User: What chemical problem does a binder face on the carboxypeptidase regulatory-like domain-containing protein from a Planctomycetota bacterium?
Target sequence: MTCTVFGTVYDSGSTVLTAAVVSTPNVNVNNASGSYYFQTATSGTFNVTATCANYVQQTIAVPVANGQSKSQDFHLTHV
Starting minibinder, 83 residues: DENEVEIVHKLGGIPIFAILRREDGKPVWDVFYRSDYVKANNFEELKEKLLELFKDEKDEEFLKDLEEFLKKAKKAYEEFIKN

Here is the predicted structure of the unmutated complex.
Amino acid sequence: MTCTVFGTVYDSGSTVLTAAVVSTPNVNVNNASGSYYFQTATSGTFNVTATCANYVQQTIAVPVANGQSKSQDFHLTHV
Amino acid sequence: DENEVEIVHKLGGIPIFAILRREDGKPVWDVFYRSDYVKANNFEELKEKLLELFKDEKDEEFLKDLEEFLKKAKKAYEEFIKN
């Protein structure tokens, strides 16, 4: 069953960081204008990292059940 | 992977991701916008769910973006079910 993680990367407020890139090991992540998603057949906990130039990167551990679609946003702090 | 169709389109500057795939041989839409997820089994159901999701939206540019997205999705669905 397909597991999905999706979301948007913001600054410390509510501004979308359109240049942000989200990644997680061993899975292709689709990024567009600060929003992202990825899909996989394997449930588990994904270490999902958001990066953006001039911002402190953030990694969040995202547990996803079999067949779950889970929203995970990021709020990055400016360096 | 094979037989998946991805549409990426902006609604008011924010991307909507629409994935058309097969689940147990049947067409399924997975659609992600901001913090919202919509699952639909055909185009008409997708259209109904998205129109309900955005029922309070009044911005003309957003609604035009949505109309354009729905046209793309309809065409993609029609091609998807032919093959």

Reply: The site mixes aromatic rings with small polar groups across strands and loops. A binder has to cover target Phe6 and Tyr37 while accommodating the serines and threonines around them. Every structure and outcome here is computed, and none is measured.

User: What happens to affinity with I14T? Binder Ile14, in a loop, grazes target Val16 and Ser35.

Reply: Predicted affinity holds steady, so the starting sequence remains the working design. Thr14 only brushes target Ser35, apparently trading one marginal contact for another.

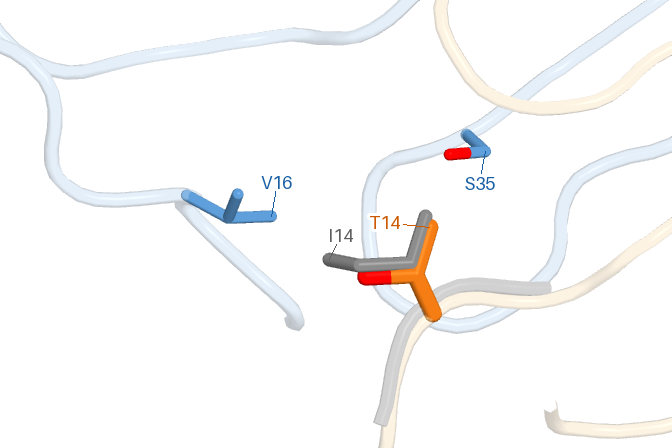
I14T near target Val16 and Ser35, with the old side chain gray, the new one orange and target residues blue. Each close-up shows one of several predicted models, with close polar atoms joined by dashes; the description keeps to bonds found in a majority of the models.

User: I only have budget for candidates that improve binding. Does P15A qualify? Binder Pro15, on strand 2, rests against target Ala32, Ser33 and Ser35.

Reply: It qualifies: predicted binding rises sharply, and this becomes the working design. Ala15 touches only target Ala32, while binder Ile14 now settles against target Val16. Replacing proline's rigid ring with a methyl and restoring a backbone NH may let the strand sit better.

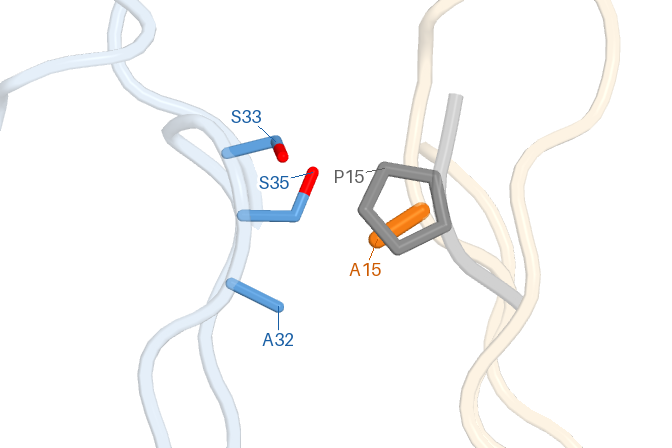
P15A beside target Ala32, Ser33 and Ser35.

User: If the working design acquires D56K, which way does binding move? Binder Asp56 is a loop residue without steady target contact.

Reply: Probably nowhere, by the prediction, and the swap is left behind. Lys56 makes no lasting contact either, which likely explains why reversing the charge matters so little.

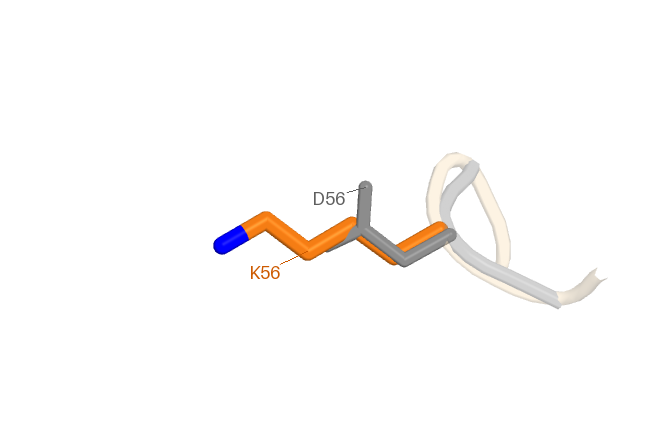
D56K, with no target residue close enough to draw.

User: What does R34L+D36Y+Y37V do to affinity? Binder loop residue Arg34 skims target Phe6, Gly7, Thr8, Tyr10 and Ser71. On binder strand 4, Asp36 grazes target Phe6, and Tyr37 lies against target Phe6 and Ser69.

Reply: Predicted affinity rises, and all three swaps carry forward. Binder Leu34 and Tyr36 make only glancing contact, while Val37 stays against target Phe6. Hydrogen bonds appear from binder Asp30 to target Gln39 and from binder Lys39 to target Ser69. Less charge near the Phe6 ring may help, but no single swap can take credit.

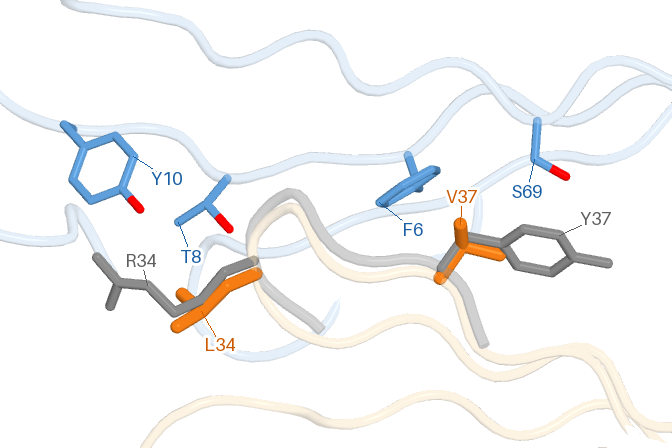
R34L and Y37V among target Phe6, Thr8, Tyr10 and Ser69.

User: Does I14S+A15G+F17E earn a place in the budget? Binder Ile14 touches target Val16, Ala15 touches target Ala32, and Phe17, on strand 2, covers target Ala32, Ser35, Tyr36 and Tyr37.

Reply: It doesn't. Predicted binding falls steeply, and no reliable pose emerges. Putting a charge in the ring's place could be costly, as could a more flexible strand, but the effects can't be separated.

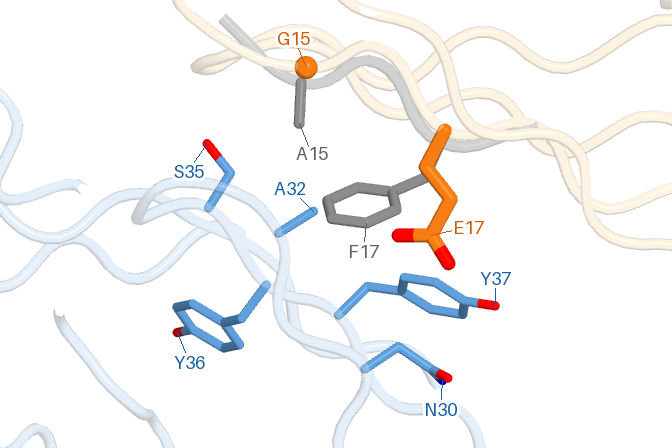
F17E and A15G superimposed near target Ala32, Ser35, Tyr36 and Tyr37.

User: Where would E6P take binding? Binder Glu6, on strand 1, lies against target Tyr37 and hydrogen-bonds to it.

Reply: Far downward, the model suggests, with no trustworthy placement of the binder. Proline can't supply that side-chain hydrogen bond and may also distort the strand.

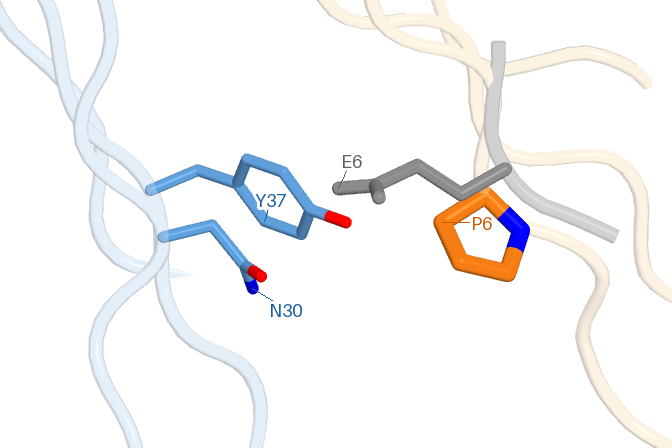
E6P near target Asn30 and Tyr37.

User: How does affinity respond to A15H? Binder Ala15 sits against target Ala32.

Reply: Predicted affinity drops heavily, so alanine stays. His15 keeps that contact and hydrogen-bonds to the Ala32 backbone, and binder Val37 reaches target Ser69. However, binder Lys10, Asp30 and Lys39 lose their hydrogen bonds to target Ser33, Gln39 and Ser69, respectively. The bulkier ring may shift how the binder sits.

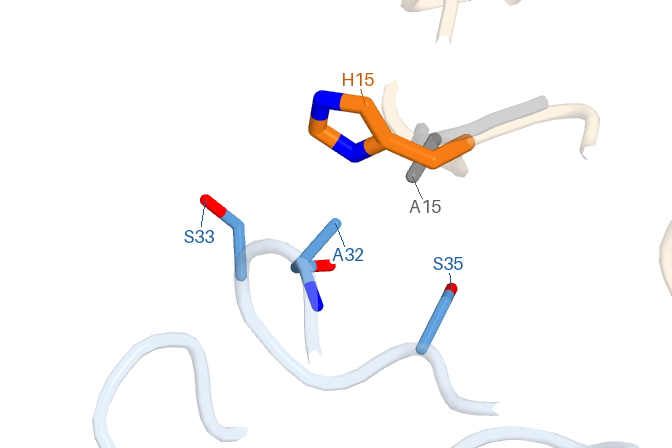
A15H beside target Ala32, Ser33 and Ser35.

User: Is I14T worth funding in the current working design, where binder Ile14 leans on target Val16?

Reply: It is: predicted binding goes up, and Thr14 is kept. It hydrogen-bonds to the backbone of target Ser33 and Ser35, and to the Ser35 side chain. The swap was neutral earlier, so the intervening changes, perhaps neighboring Ala15, seem to bring its hydroxyl within reach. Binder Lys10, Asp30 and Lys39 lose their hydrogen bonds here too, so those losses alone can't explain the histidine result.

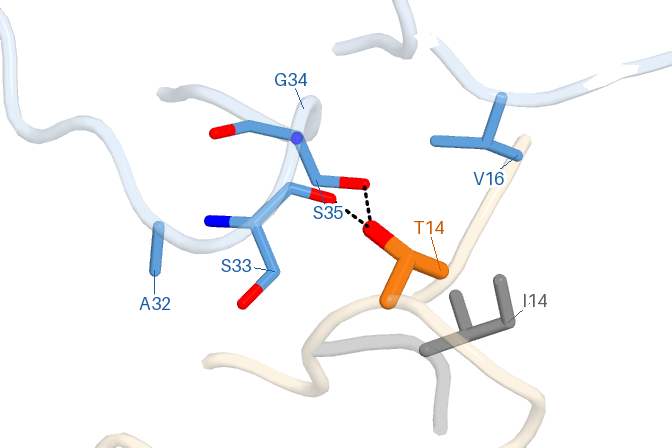
I14T with target Val16, Ala32, Ser33, Gly34 and Ser35.

User: Suppose the working design takes F17L, at the ring covering target Ala32, Ser35, Tyr36 and Tyr37. Which way does binding go?

Reply: Steeply down in the prediction, with no dependable pose. Leucine is hydrophobic too, but probably lacks the broad, flat face this patch needs.

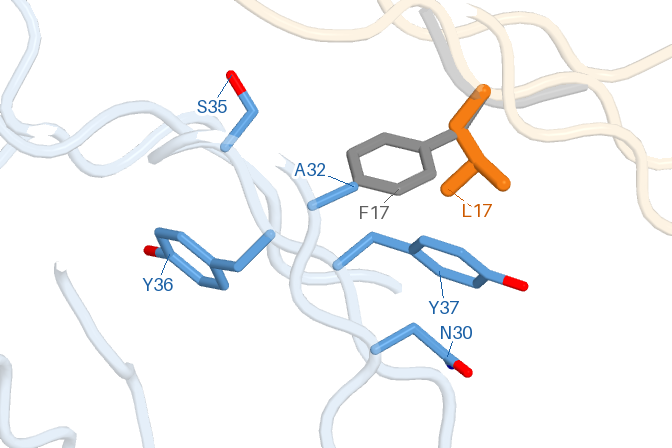
F17L superimposed near target Ala32, Ser35, Tyr36 and Tyr37.

User: What happens to affinity with L34R+Y36D+K39Y? Binder Leu34 skims the target around Thr8 and Tyr10, Tyr36 grazes target Phe6, and Lys39, on strand 4, grazes target Ser69.

Reply: Computed affinity stays level, so the working design stands. Binder Arg34 hydrogen-bonds to target Tyr10, Tyr39 does so to target Ser69, and Thr14 gains contact with target Val16. Asp36 still only brushes target Phe6. New bonds at the rim may merely replace bonds to water, or the swaps may offset one another.

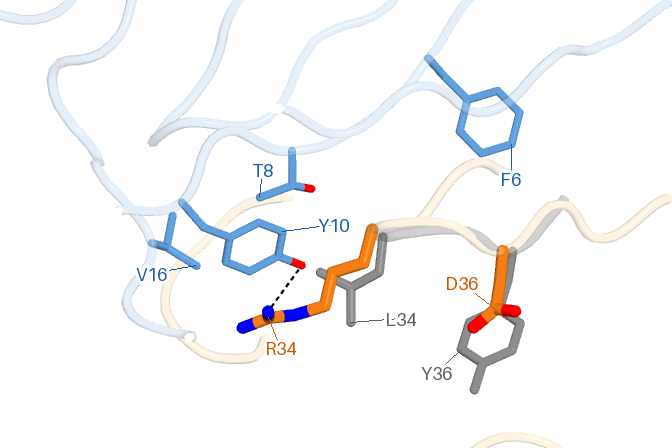
L34R and Y36D near target Phe6, Thr8, Tyr10 and Val16.

User: Does S35D qualify for the budget? The binder's Ser35, in a loop, lightly touches target Phe6 and Ser71.

Reply: No, predicted binding falls a long way. Asp35 makes the same faint contacts, while binder Thr14 loses its bond to the backbone of target Ser35. A carboxylate beside the Phe6 ring may be unfavorable, though the contacts don't fully explain so large a drop.

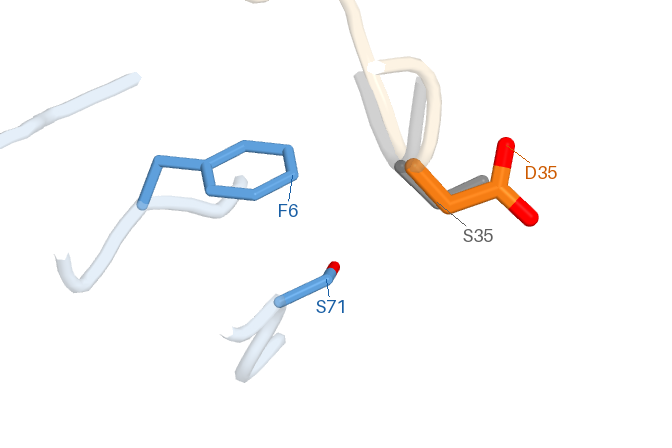
S35D beside target Phe6 and Ser71.

User: Which direction would T14H+F17H+S35N move binding? Binder Thr14 bonds to target Ser33 and Ser35, Phe17 covers the patch by target Tyr37, and binder Ser35 grazes target Phe6 and Ser71.

Reply: Strongly downward, according to the model, which finds no convincing pose. Losing the threonine hydroxyl and making the ring polar are plausible causes, but none of the swaps is isolated.

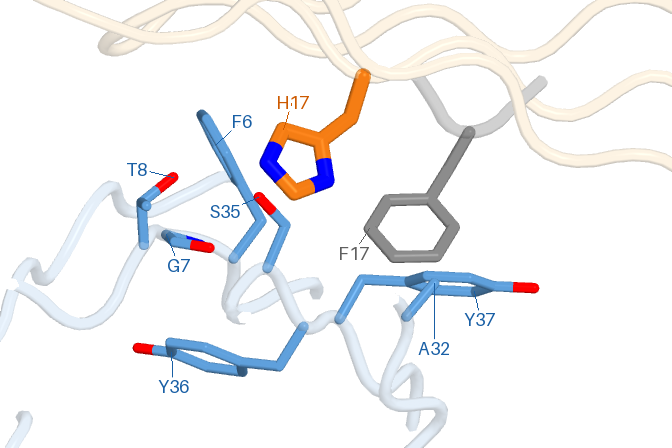
F17H near target Ala32, Ser35, Tyr36 and Tyr37.

User: What does F17T alone do to affinity, given binder Phe17's contacts with target Ala32, Ser35, Tyr36 and Tyr37?

Reply: Predicted affinity plunges. The binder adopts a different pose, with Thr17 just brushing target Gln39. Threonine is probably too small and polar to hold the original patch.

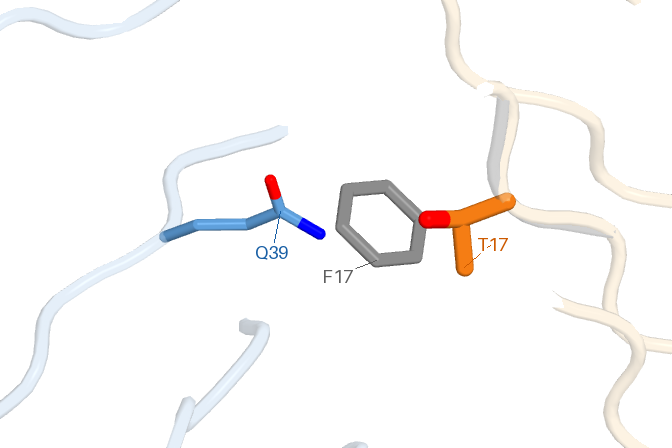
F17T in an overlay near target Gln39.

User: Would F17W, replacing that same ring on that same patch, justify the expense?

Reply: It wouldn't; predicted binding is flat, and Phe17 stays. Trp17 spreads across target Asn30, Asn31, Ala32, Ser35 and Tyr37 and hydrogen-bonds to Ser35. Binder Thr14 loses its bond to that serine's side chain but gains contact with target Val16. The larger ring seems to fit, with gains and losses cancelling.

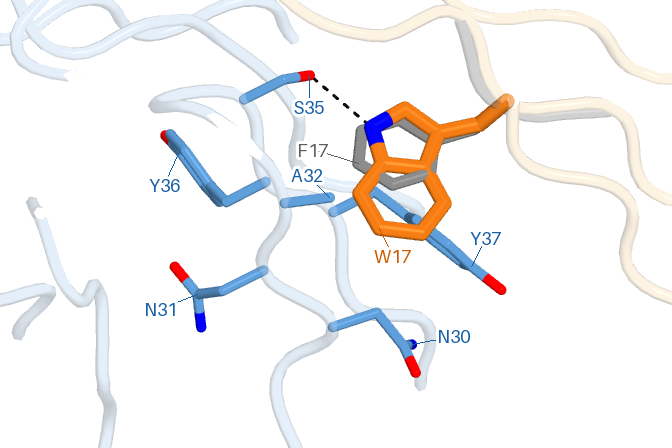
F17W among target Asn30, Asn31, Ala32, Ser35, Tyr36 and Tyr37.

User: If the working design acquires T14L, where does binding head? Binder Thr14 hydrogen-bonds to target Ser33 and Ser35.

Reply: Downward, in the prediction, so threonine stays. Leu14 rests on target Val16. Binder Asp30 regains its bond to target Gln39, while binder Phe32 and Leu34 settle against target Tyr37 and Thr8, respectively. These additions apparently can't repay the loss of a well-placed hydroxyl.

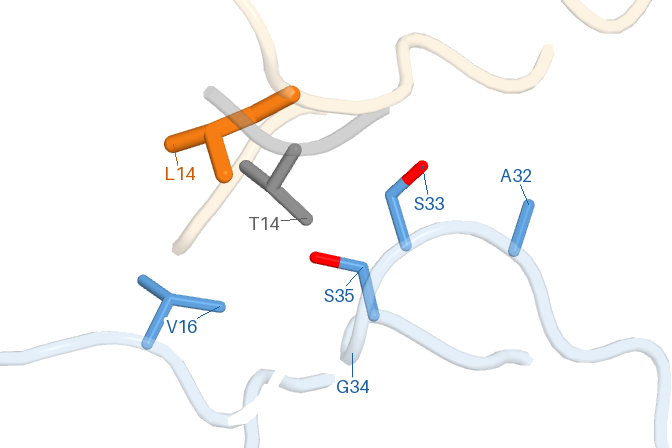
T14L with target Val16, Ala32, Ser33, Gly34 and Ser35.

User: How does affinity respond to A15V+F17Y+Y36V? Binder Ala15 touches target Ala32, Phe17 covers target Ala32, Ser35, Tyr36 and Tyr37, and binder Tyr36 grazes target Phe6.

Reply: Predicted affinity falls sharply, and the binder has no reliable placement. Valine might crowd target Ala32, or the added hydroxyl might fit poorly; this candidate can't assign blame.

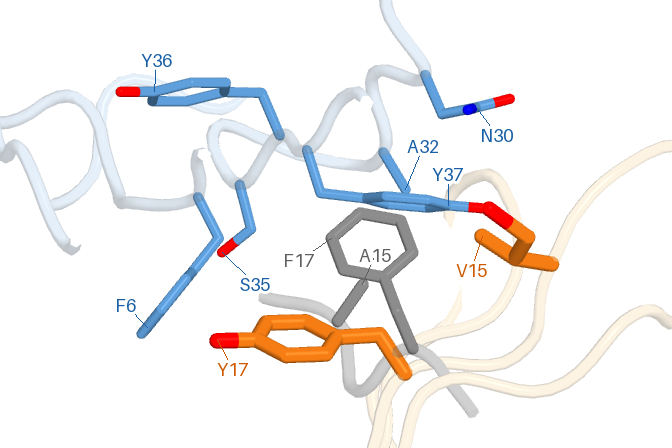
F17Y and A15V near target Ala32, Ser35, Tyr36 and Tyr37.

User: Does F17Y by itself make the budget, with only that ring's patch involved?

Reply: No, computed binding drops severely. The pose changes, leaving Tyr17 against target Gln39. Since tryptophan is tolerated, overall size is an unlikely cause; a hydroxyl at the ring's tip may lack room or a partner. This swap could by itself account for the previous result.

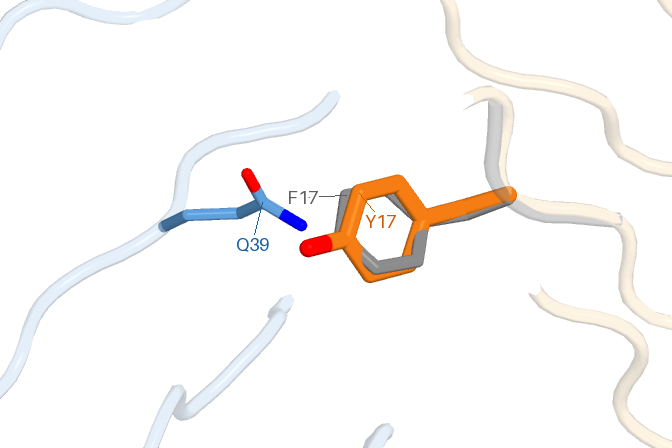
F17Y in an overlay near target Gln39.

User: Where would E6R+F17M+F32R move binding? Binder Glu6 bonds to target Tyr37, Phe17 covers the patch beside it, and Phe32, on strand 3, lies against target Thr4 and Phe6.

Reply: Far downward, the prediction says, without a credible pose. Both binder rings disappear and Glu6's charge is reversed, so several contacts probably suffer together.

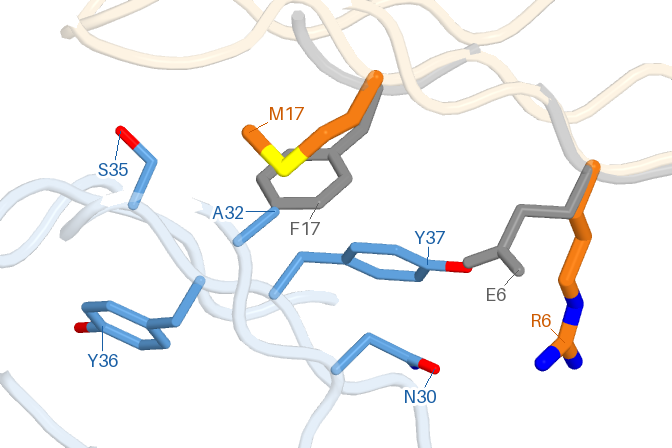
F17M and E6R superimposed near target Asn30, Ala32, Ser35, Tyr36 and Tyr37.

User: Which design comes out best overall?

Reply: The one carrying I14T+P15A+R34L+D36Y+Y37V. Its modelled interface is confident, and it is predicted to bind far better than the start.
Final sequence: DENEVEIVHKLGGTAIFAILRREDGKPVWDVFYLSYVVKANNFEELKEKLLELFKDEKDEEFLKDLEEFLKKAKKAYEEFIKN

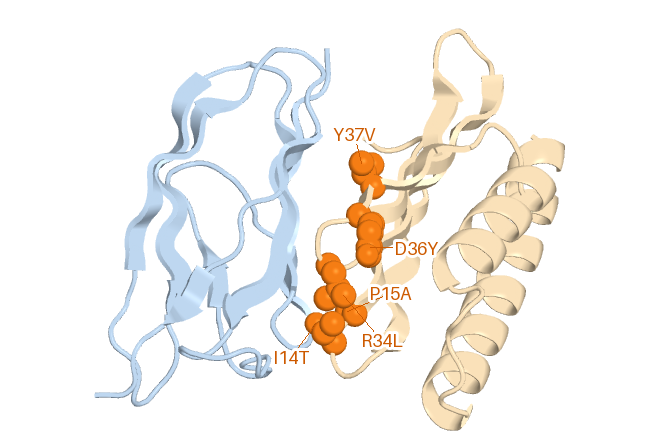
The final complex, with the target pale blue, the binder pale orange and side chains that differ from the start as orange spheres.

User: What does this target want from a binder?

Reply: The predictions favor phenylalanine at binder position 17, covering target Ala32, Ser35, Tyr36 and Tyr37. Tryptophan does about as well, but leucine, threonine and tyrosine do not. They also favor a small alanine at binder position 15 against target Ala32 and, with that in place, threonine at 14 to hydrogen-bond with target Ser33 and Ser35.

Around this core, binder Glu6 and Ile19 meet target Tyr37, while binder Phe32 and Val37 cover target Phe6. These contacts suggest a hydrogen-bonding side chain at 6 and nonpolar ones at the others, though Ile19 is never varied and the other two change only in combinations.

On the binder, the predictions argue against proline at 6 or 15, histidine at 15, leucine at 14 and aspartate at 35. Extra contacts at the rim bring no dependable predicted gain; the fit of the central ring and its small neighbors appears to matter more.